The binder covered a largely helical surface of a helix-turn-helix protein from Heyndrickxia coagulans, where aliphatic and aromatic side chains lay among charged ones. The structures and binding effects described here were predicted by computation, and none was measured experimentally.

Target sequence: MSEPGQIIKKLREQNNWSLREVEKRIGIDYSVISRIESGKRPLKDQEIKAFADLFGVTTAYILGEEDKEIDVAGEKITLDKDEYEVFKELLKHPSLFHDLKKDPEKNVRHLIKSYELYKKYVEEALKDDNDYLE

Starting binder sequence: SKKPFEIVLEIFRKAVKKAGKRNPKGYEKYQKKHGKKQKRNEKLGLEFAEELQKNGVSNSVISISLFWFFLFLLRLVKRFIKKNQ

Modelled complex:
């Protein structure tokens, strides 16, 4: 997991800016920026916003909370941090996937079969509950 | 060895508890309002896996399908918990 300070340092170095150049741009003392980058001082909410605006990234990016992209059976899927941890936990169970490499054409046929049933069960799970959707 | 349903269900239940620890008030509301519905949706996951098996779908594809189904449910639970923090 990346520390927000390390993300800020990387972004500053990508722009070829000194600590003083960042100080000029956002008005935070360069010694404070140095301590933030090294993890010796926590970021305040307003500072997170200022760095995000300076570097043209989201506050989630600064905080290391940006979504992760994975490749599952040739499909790219975007997961948030918590969902990615679920995916990583799943990978600890190789028995779930032991047949996957044996017959790719069979796997495609089986995924097609499963899709209509998936839709049916998702619809059933959503019945009579608008609170999830709000 | 465990069936795919049991493994993916355990992972889903842990993920719901983890989301609850980060927002205890929202989780308490979720349990009161939707606790029975979570049990029902877990049963739907079982029925989904069983129907796939009856249709001759391989365990690897069942595992993937269950991951998608429980991921969908987790996203709903997290949305509710966040709105009620």
């Amino acid at each position: 997991m990346s520390e927000p300070g390390q993300i800020i340092k990387k972004l500053r170095e990508q722009n070829n800016w000194s600590l003083r150049e960042v100080e000029k741009r956002i008005g935070i003392d360069y010694s404070v920026i140095s301590r933030i980058e090294s993890g010796k001082r926590p970021l305040k909410d307003q500072e997170i916003k200022a760095f995000a605006d300076l570097f043209g990234v989201t506050t989630a990016y600064i905080l290391g909370e940006e979504d992760k992209e994975i490749d599952v059976a040739g499909e790219k899927i975007t997961l948030d941090k918590d969902e990615y941890e679920v995916f990583k936990e799943l990978l600890k169970h190789p028995s779930l996937f032991h047949d996957l490499k044996k017959d790719p054409e069979k796997n495609v046929r089986h995924l097609i079969k499963s899709y209509e049933l998936y839709k049916k069960y998702v619809e059933e799970a959503l019945k009579d509950d608008n609170d999830y959707l709000e | 060895s465990k069936k795919p349903f049991e493994i993916v269900l355990e992972i889903f239940r842990k993920a719901v508890k983890k989301a609850g620890k980060r927002n205890p008030k929202g989780y308490e509301k979720y349990q009161k309002k939707h606790g029975k519905k979570q049990k029902r949706n877990e049963k739907l996951g079982l029925e989904f896996a069983e129907e796939l098996q009856k249709n001759g779908v391989s365990n690897s594809v069942i595992s993937i399908s269950l991951f998608w189904f429980f991921l969908f449910l987790l996203r709903l639970v997290k949305r509710f918990i966040k709105k009620n923090q």

The binder had three helices. Each step edited the current lead, initially the starting design, and was compared with it. Edited residues belong to the binder, and the partners they touched belong to the target.

## Step 1: positions 69 and 80

In helix 3, Phe69 to His altered a ring packed against target Tyr118, Tyr121, Val122 and Ala125, and Phe80 to Leu one that grazed Asp131 and Tyr132. The design was predicted to bind worse. His69 retained only Tyr118, while Leu80 packed on Tyr132. A small, polar ring may have suited this hydrophobic patch poorly.

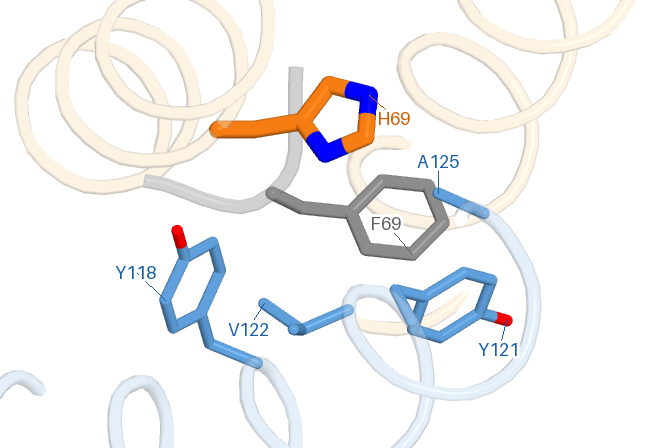
Phe69 to His beside target Tyr118, Tyr121, Val122 and Ala125, with the old side chain gray, the new one orange and target residues blue. Dashes in these pictures mark polar contacts in a single prediction; the text counts only contacts that most of the models share.

## Step 2: positions 4, 48 and 75

The edits were Pro4 to Met, beside target Leu96; Phe48 to Val, against Leu117, Tyr118 and Tyr121; and Arg75 to Asn, which had bonded to the Thr78 backbone and paired with Glu83. The modelled interaction got much weaker. Met4 and Val48 kept their partners, but Asn75 only hydrogen-bonded to Glu83. The lost salt bridge and reduced bulk at 48 were both plausible causes.

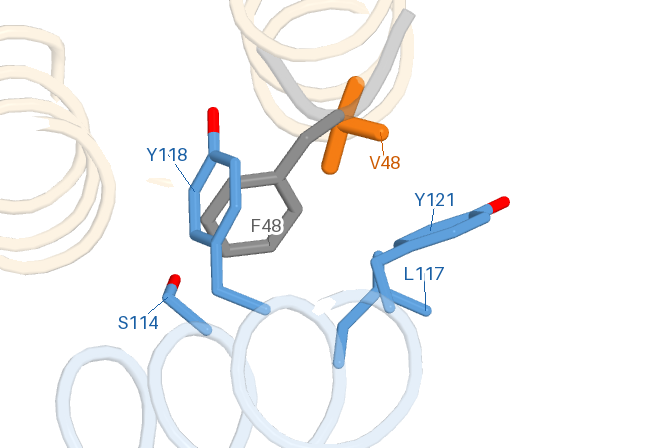
Phe48 to Val with target Leu117, Tyr118 and Tyr121.

## Step 3: positions 47, 51 and 55

Helix 2 received Glu47 to Gln, Glu51 to Ser and Asn55 to Met. Both glutamates had touched target Tyr121, Glu51 also met Leu117 and Lys120, and Asn55 made a backbone hydrogen bond to Lys113. The set was predicted to be harmless, but was not adopted. Gln47 and Ser51 still reached Tyr121, and Met55 packed on Lys113. The lost Lys120 salt bridge appeared dispensable.

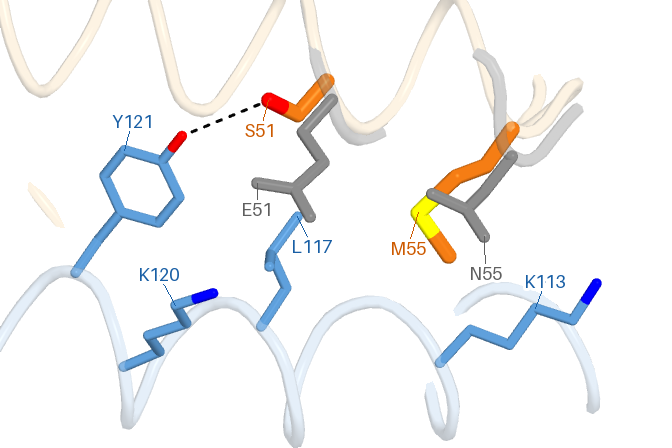
Glu51 to Ser and Asn55 to Met with target Lys113, Leu117, Lys120 and Tyr121.

## Step 4: positions 55 and 76

Asn55 to Glu, beside target Lys113, accompanied Leu76 to Ala, which had rested on Leu126 and Tyr132. The design scored level with the current lead, which stayed. Glu55 only brushed the target, while Ala76 touched Tyr132 and Leu133, suggesting that position 76 needed little bulk.

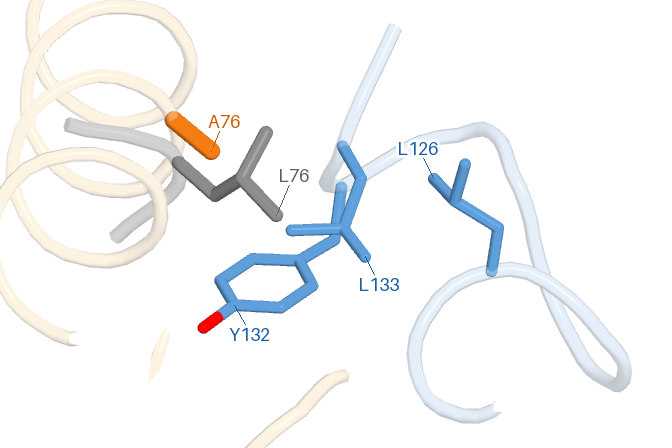
Leu76 to Ala with target Leu126, Tyr132 and Leu133.

## Step 5: positions 55 and 79

Asn55 to Lys again changed the neighbor of target Lys113, and Arg79 to Phe replaced a residue that skimmed Tyr132 and Leu133. The predicted effect was neutral, and neither edit was kept. Lys55 packed on Leu117 and Phe79 found no stable partner, so probably little was gained or lost.

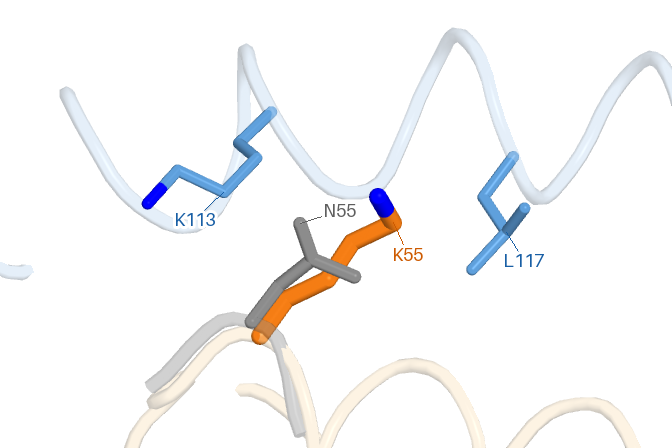
Asn55 to Lys with target Lys113 and Leu117.

## Step 6: positions 7 and 48

Ile7 to Arg changed a helix 1 contact with target His93 and Leu96, while Phe48 to His changed the ring against Leu117, Tyr118 and Tyr121. Predicted binding was far worse. Arg7 hydrogen-bonded to His93 but left Leu96, and His48 held only Tyr118. Polar groups likely served both sites poorly.

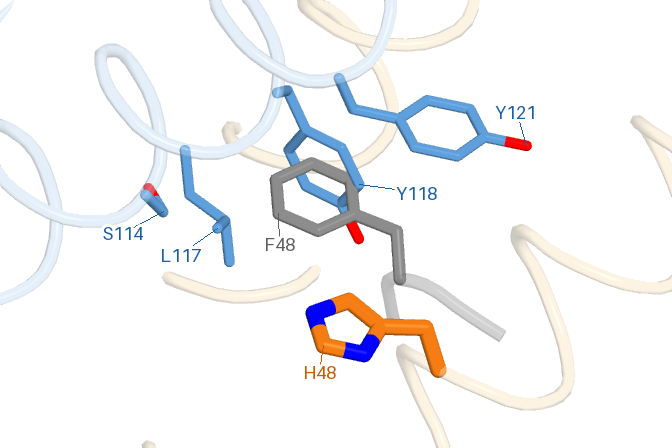
Phe48 to His with target Leu117, Tyr118 and Tyr121.

## Step 7: positions 55, 60 and 68

This step combined Asn55 to Ile, beside target Lys113; Ser60 to Val, which had touched Phe97, Leu100 and the Asp99 backbone; and Trp68 to Leu, which had packed on Ile77 and Tyr118. The design was predicted to bind better and became the current lead. Ile55 kept the backbone bond and added packing on Lys113 and Leu117. Val60 retained Phe97 and Leu100, while Leu68 made only slight contact. Nonpolar packing at 55 and 60 may have helped, though no edit was isolated.

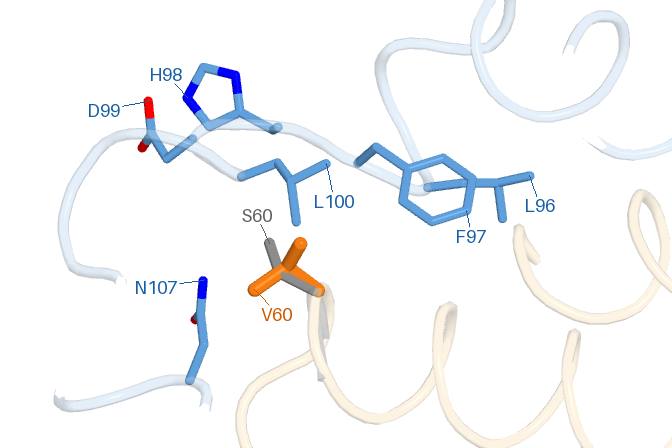
Ser60 to Val with target Phe97, Asp99 and Leu100.

## Step 8: positions 18, 55 and 79

Ile55 to Trp, against target Lys113 and Leu117, came with Lys18 to Asn and Arg79 to Tyr, both marginal contacts near Asp82 and Tyr132, respectively. The design scored far below the current lead. Trp55 lost Leu117 and the backbone bond, and neither other new residue held a partner. The indole may have been too bulky.

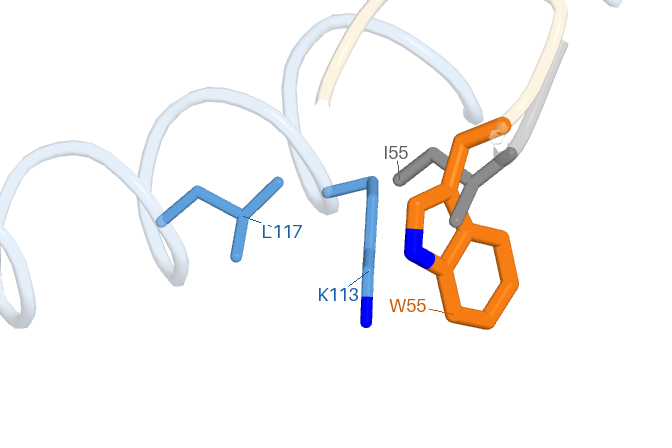
Ile55 to Trp with target Lys113 and Leu117.

## Step 9: positions 15, 18 and 48

Ala15 to Leu and Lys18 to Val altered faint contacts with target Val86 and Asp82, while Phe48 to Leu altered the packing on Leu117, Tyr118 and Tyr121. The predicted effect was negative. Leu15 gained packing on Asp82 and Val86, but Leu48 lost Tyr118. Every design lacking Phe48 had fared worse, suggesting that its large, nonpolar ring mattered.

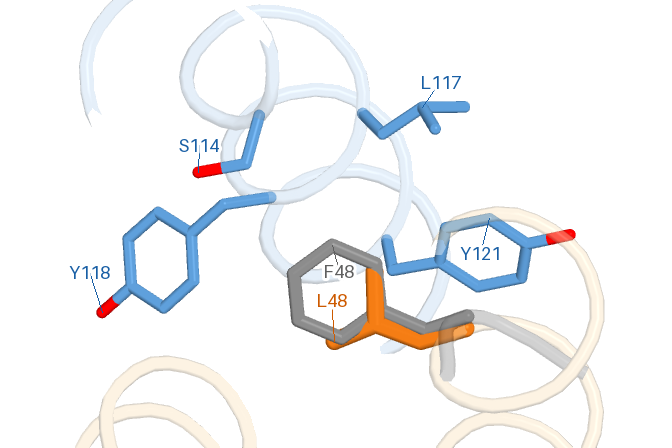
Phe48 to Leu with target Leu117, Tyr118 and Tyr121.

## Step 10: positions 22, 47 and 71

The edits were Arg22 to Leu, at a salt bridge with target Asp82; Glu47 to Met, against Tyr121; and Leu71 to Lys, against Leu79 and Glu83. Together they were predicted to be harmful. Leu22 disengaged, while Met47 and Lys71 kept their partners. Losing the ion pair, or placing a charge beside target Leu79, could have been responsible.

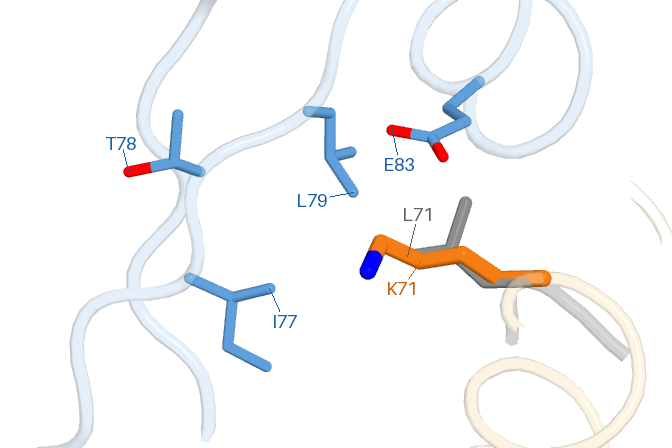
Leu71 to Lys with target Leu79 and Glu83.

## Step 11: positions 34, 51 and 60

His34 to Lys changed a contact with target Tyr132, Glu51 to Met those with Leu117, Lys120 and Tyr121, and Val60 to Gln those with Phe97 and Leu100. The modelled interaction got weaker. Lys34 formed salt bridges with Asp129 and Asp131, and Gln60 added a bond to the His98 backbone, but Met51 retained only Leu117. The new polar contacts apparently did not offset the losses.

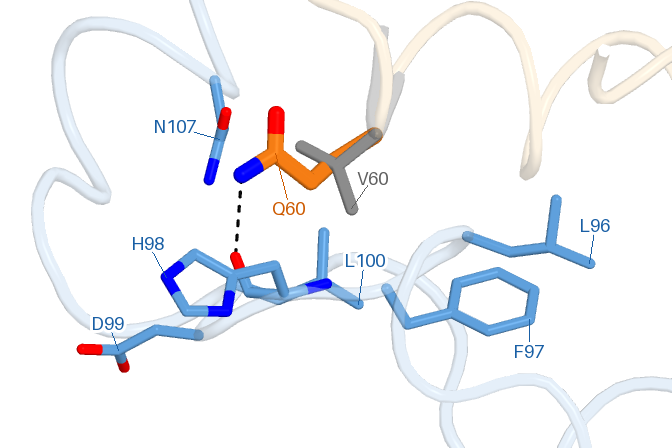
Val60 to Gln with target Phe97, His98 and Leu100.

## Step 12: positions 57, 65 and 72

Val57 to Ile, in the loop against target His110, joined Ser65 to Ala, loosely near Ser114, and Phe72 to Val, against Val122 and Leu126. The design was predicted to bind much worse. Ile57 packed on His110 and Lys113, and Ala65 remained marginal. Val72 reached neither former partner, making the missing ring the likeliest cause.

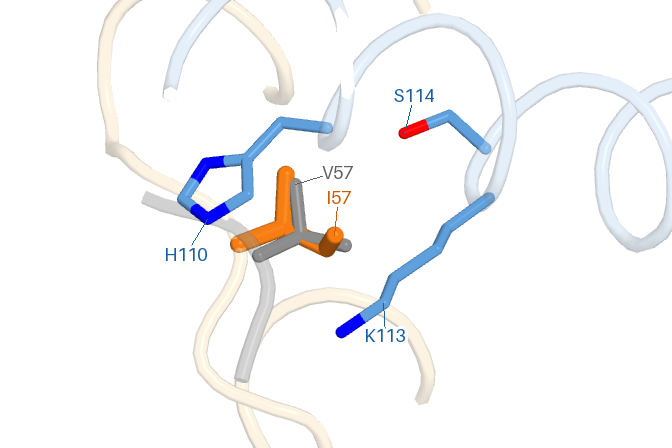
Val57 to Ile with target His110 and Lys113.

## Step 13: positions 11, 37 and 67

The edits were Ile11 to Met, against target Val86, Glu89 and Leu90; Lys37 to Trp, which had bound Asp129 and nearby backbone; and Phe67 to Glu, against Ile70, Phe87 and Leu90. The predicted effect was strongly negative. Met11 lost Leu90, and Trp37 lost the polar bonds. Glu67 placed a carboxylate among Val86, Phe87 and Leu90, where shedding water was probably costly.

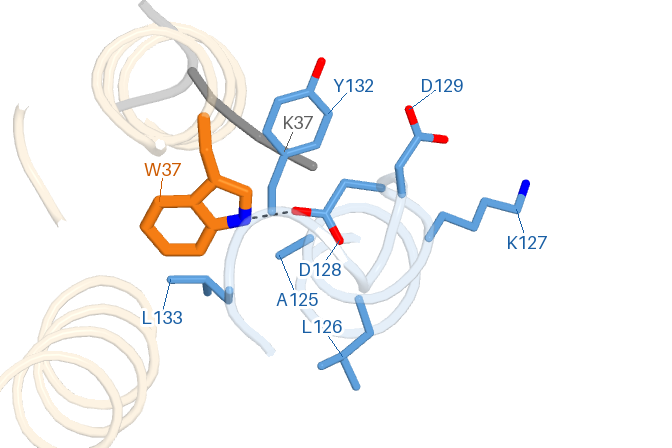
Lys37 to Trp with target Ala125, Lys127, Asp129 and Tyr132.

## Step 14: positions 19, 55 and 76

Ala19 to Glu changed a residue with no lasting partner, Ile55 to Asn one on target Lys113 and Leu117, and Leu76 to Lys one on Tyr132. The design scored below the current lead. Lys76 paired with Asp129, but Glu19 lay near the like-charged Asp82 and Asn55 lost Leu117. Repulsion and reduced packing may both have contributed.

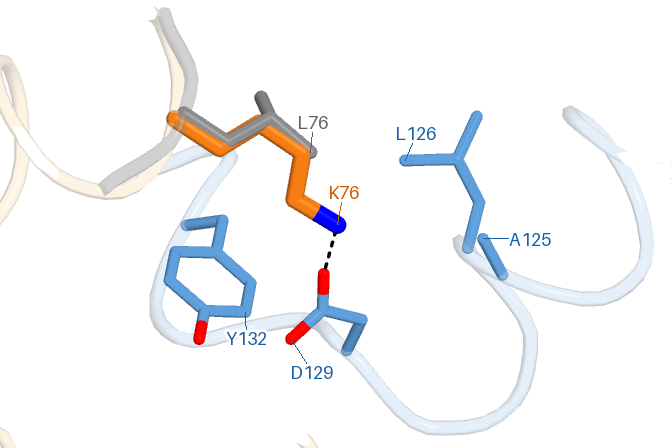
Leu76 to Lys with target Leu126, Asp129 and Tyr132.

## Step 15: positions 34 and 51

His34 to Gly removed a side chain touching target Tyr132, and Glu51 to Asp shortened one touching Leu117, Lys120 and Tyr121. The modelled interaction was essentially unchanged, so the current lead stood. Asp51 preserved those contacts, while Gly34 had none, suggesting that the histidine contributed little.

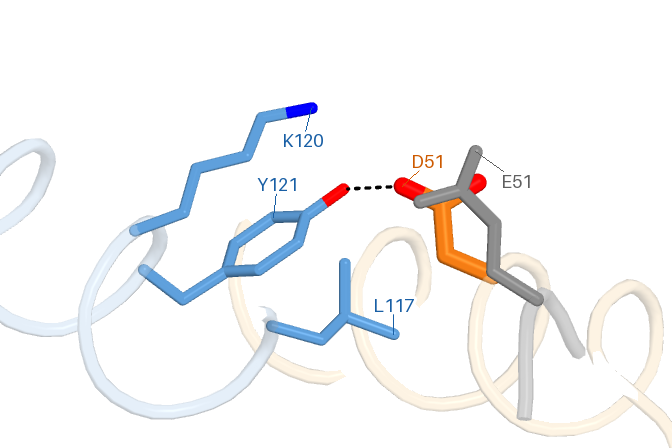
Glu51 to Asp with target Leu117, Lys120 and Tyr121.

## Step 16: positions 7 and 55

Ile7 to Leu, against target His93, was paired with Ile55 to Glu, against Lys113 and Leu117. The pair was predicted to be harmful. Leu7 kept its partner, whereas Glu55 lost Leu117 and the backbone bond and formed no salt bridge with Lys113. This again suggested a preference for isoleucine at 55.

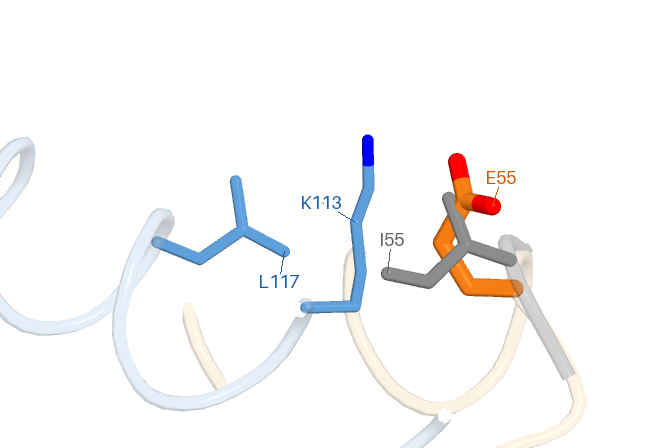
Ile55 to Glu with target Lys113 and Leu117.

## Step 17: positions 69 and 74

Phe69 to Tyr altered the ring on target Tyr121, Val122 and Ala125, and Leu74 to Phe enlarged a residue that grazed Glu83. The design scored above the current lead and replaced it. Phe74 packed on Asp82, Glu83 and Val86, which may explain the gain. Tyr69 retained only Tyr121, so lost contacts at 69 alone were an unlikely explanation for step 1.

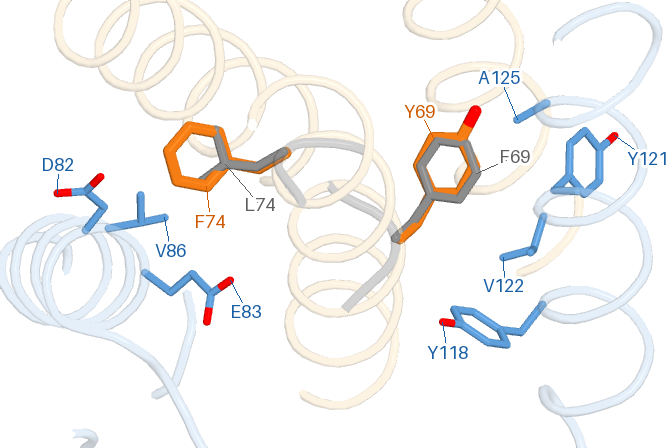
Phe69 to Tyr and Leu74 to Phe with target Asp82, Glu83, Val86, Tyr121, Val122 and Ala125.

## Step 18: positions 51, 57 and 60

The edits were Glu51 to Asp, against target Leu117, Lys120 and Tyr121; Val57 to Ile, against His110 and Lys113; and Val60 to Ala, against Phe97 and Leu100. The predicted effect was neutral, and the current lead remained. Asp51 lost the Lys120 salt bridge, but all three kept their packing. Ile57 was therefore unlikely to have caused the drop in step 12.

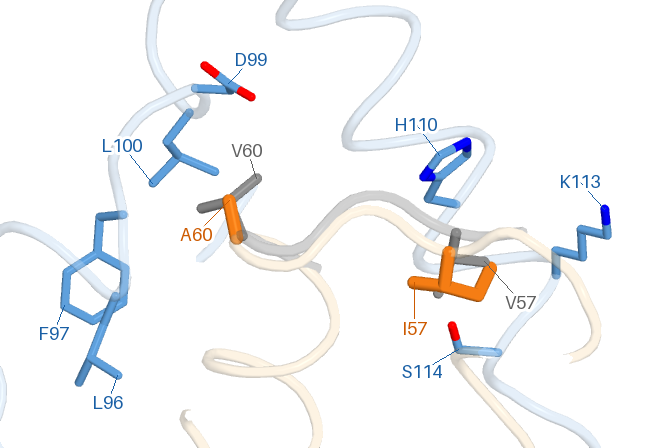
Val60 to Ala and Val57 to Ile with target Phe97, Leu100, His110 and Lys113.

## The final design

The best design came from step 17 and carried Asn55 to Ile, Ser60 to Val, Trp68 to Leu, Phe69 to Tyr and Leu74 to Phe. It was predicted to bind far better than the start, with a confidently modelled interface.

Final binder sequence: SKKPFEIVLEIFRKAVKKAGKRNPKGYEKYQKKHGKKQKRNEKLGLEFAEELQKIGVSNVVISISLFLYFLFLFRLVKRFIKKNQ

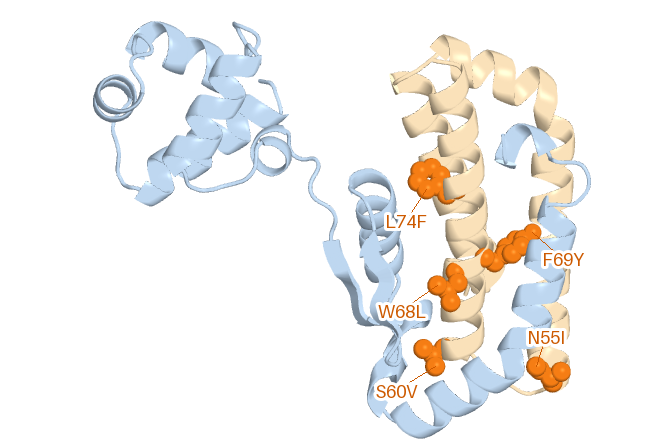
The final complex, with the target pale blue, the binder pale orange and side chains that differ from the start as orange spheres.

## What the target favors

Because edits came in groups, preferences at single positions remained inferences. The predictions favored an aromatic core: binder Phe48 against target Leu117, Tyr118 and Tyr121, Phe67 against Phe87 and Leu90, and Phe72 against Val122 and Leu126. They also favored Phe or Tyr at binder position 69, Phe at 74 near target Val86, Ile at 55 against target Leu117, and a small nonpolar residue at 60 against target Phe97 and Leu100.

Around this core, they favored keeping binder Arg22, Lys37 and Arg75 opposite target Asp82, Asp129 and Glu83. Binder positions 34, 51 and 57 tolerated some variation. The changes to avoid were shrinking the core rings, putting charges in hydrophobic sites, placing tryptophan at 55 and bringing an acid close to target Asp82.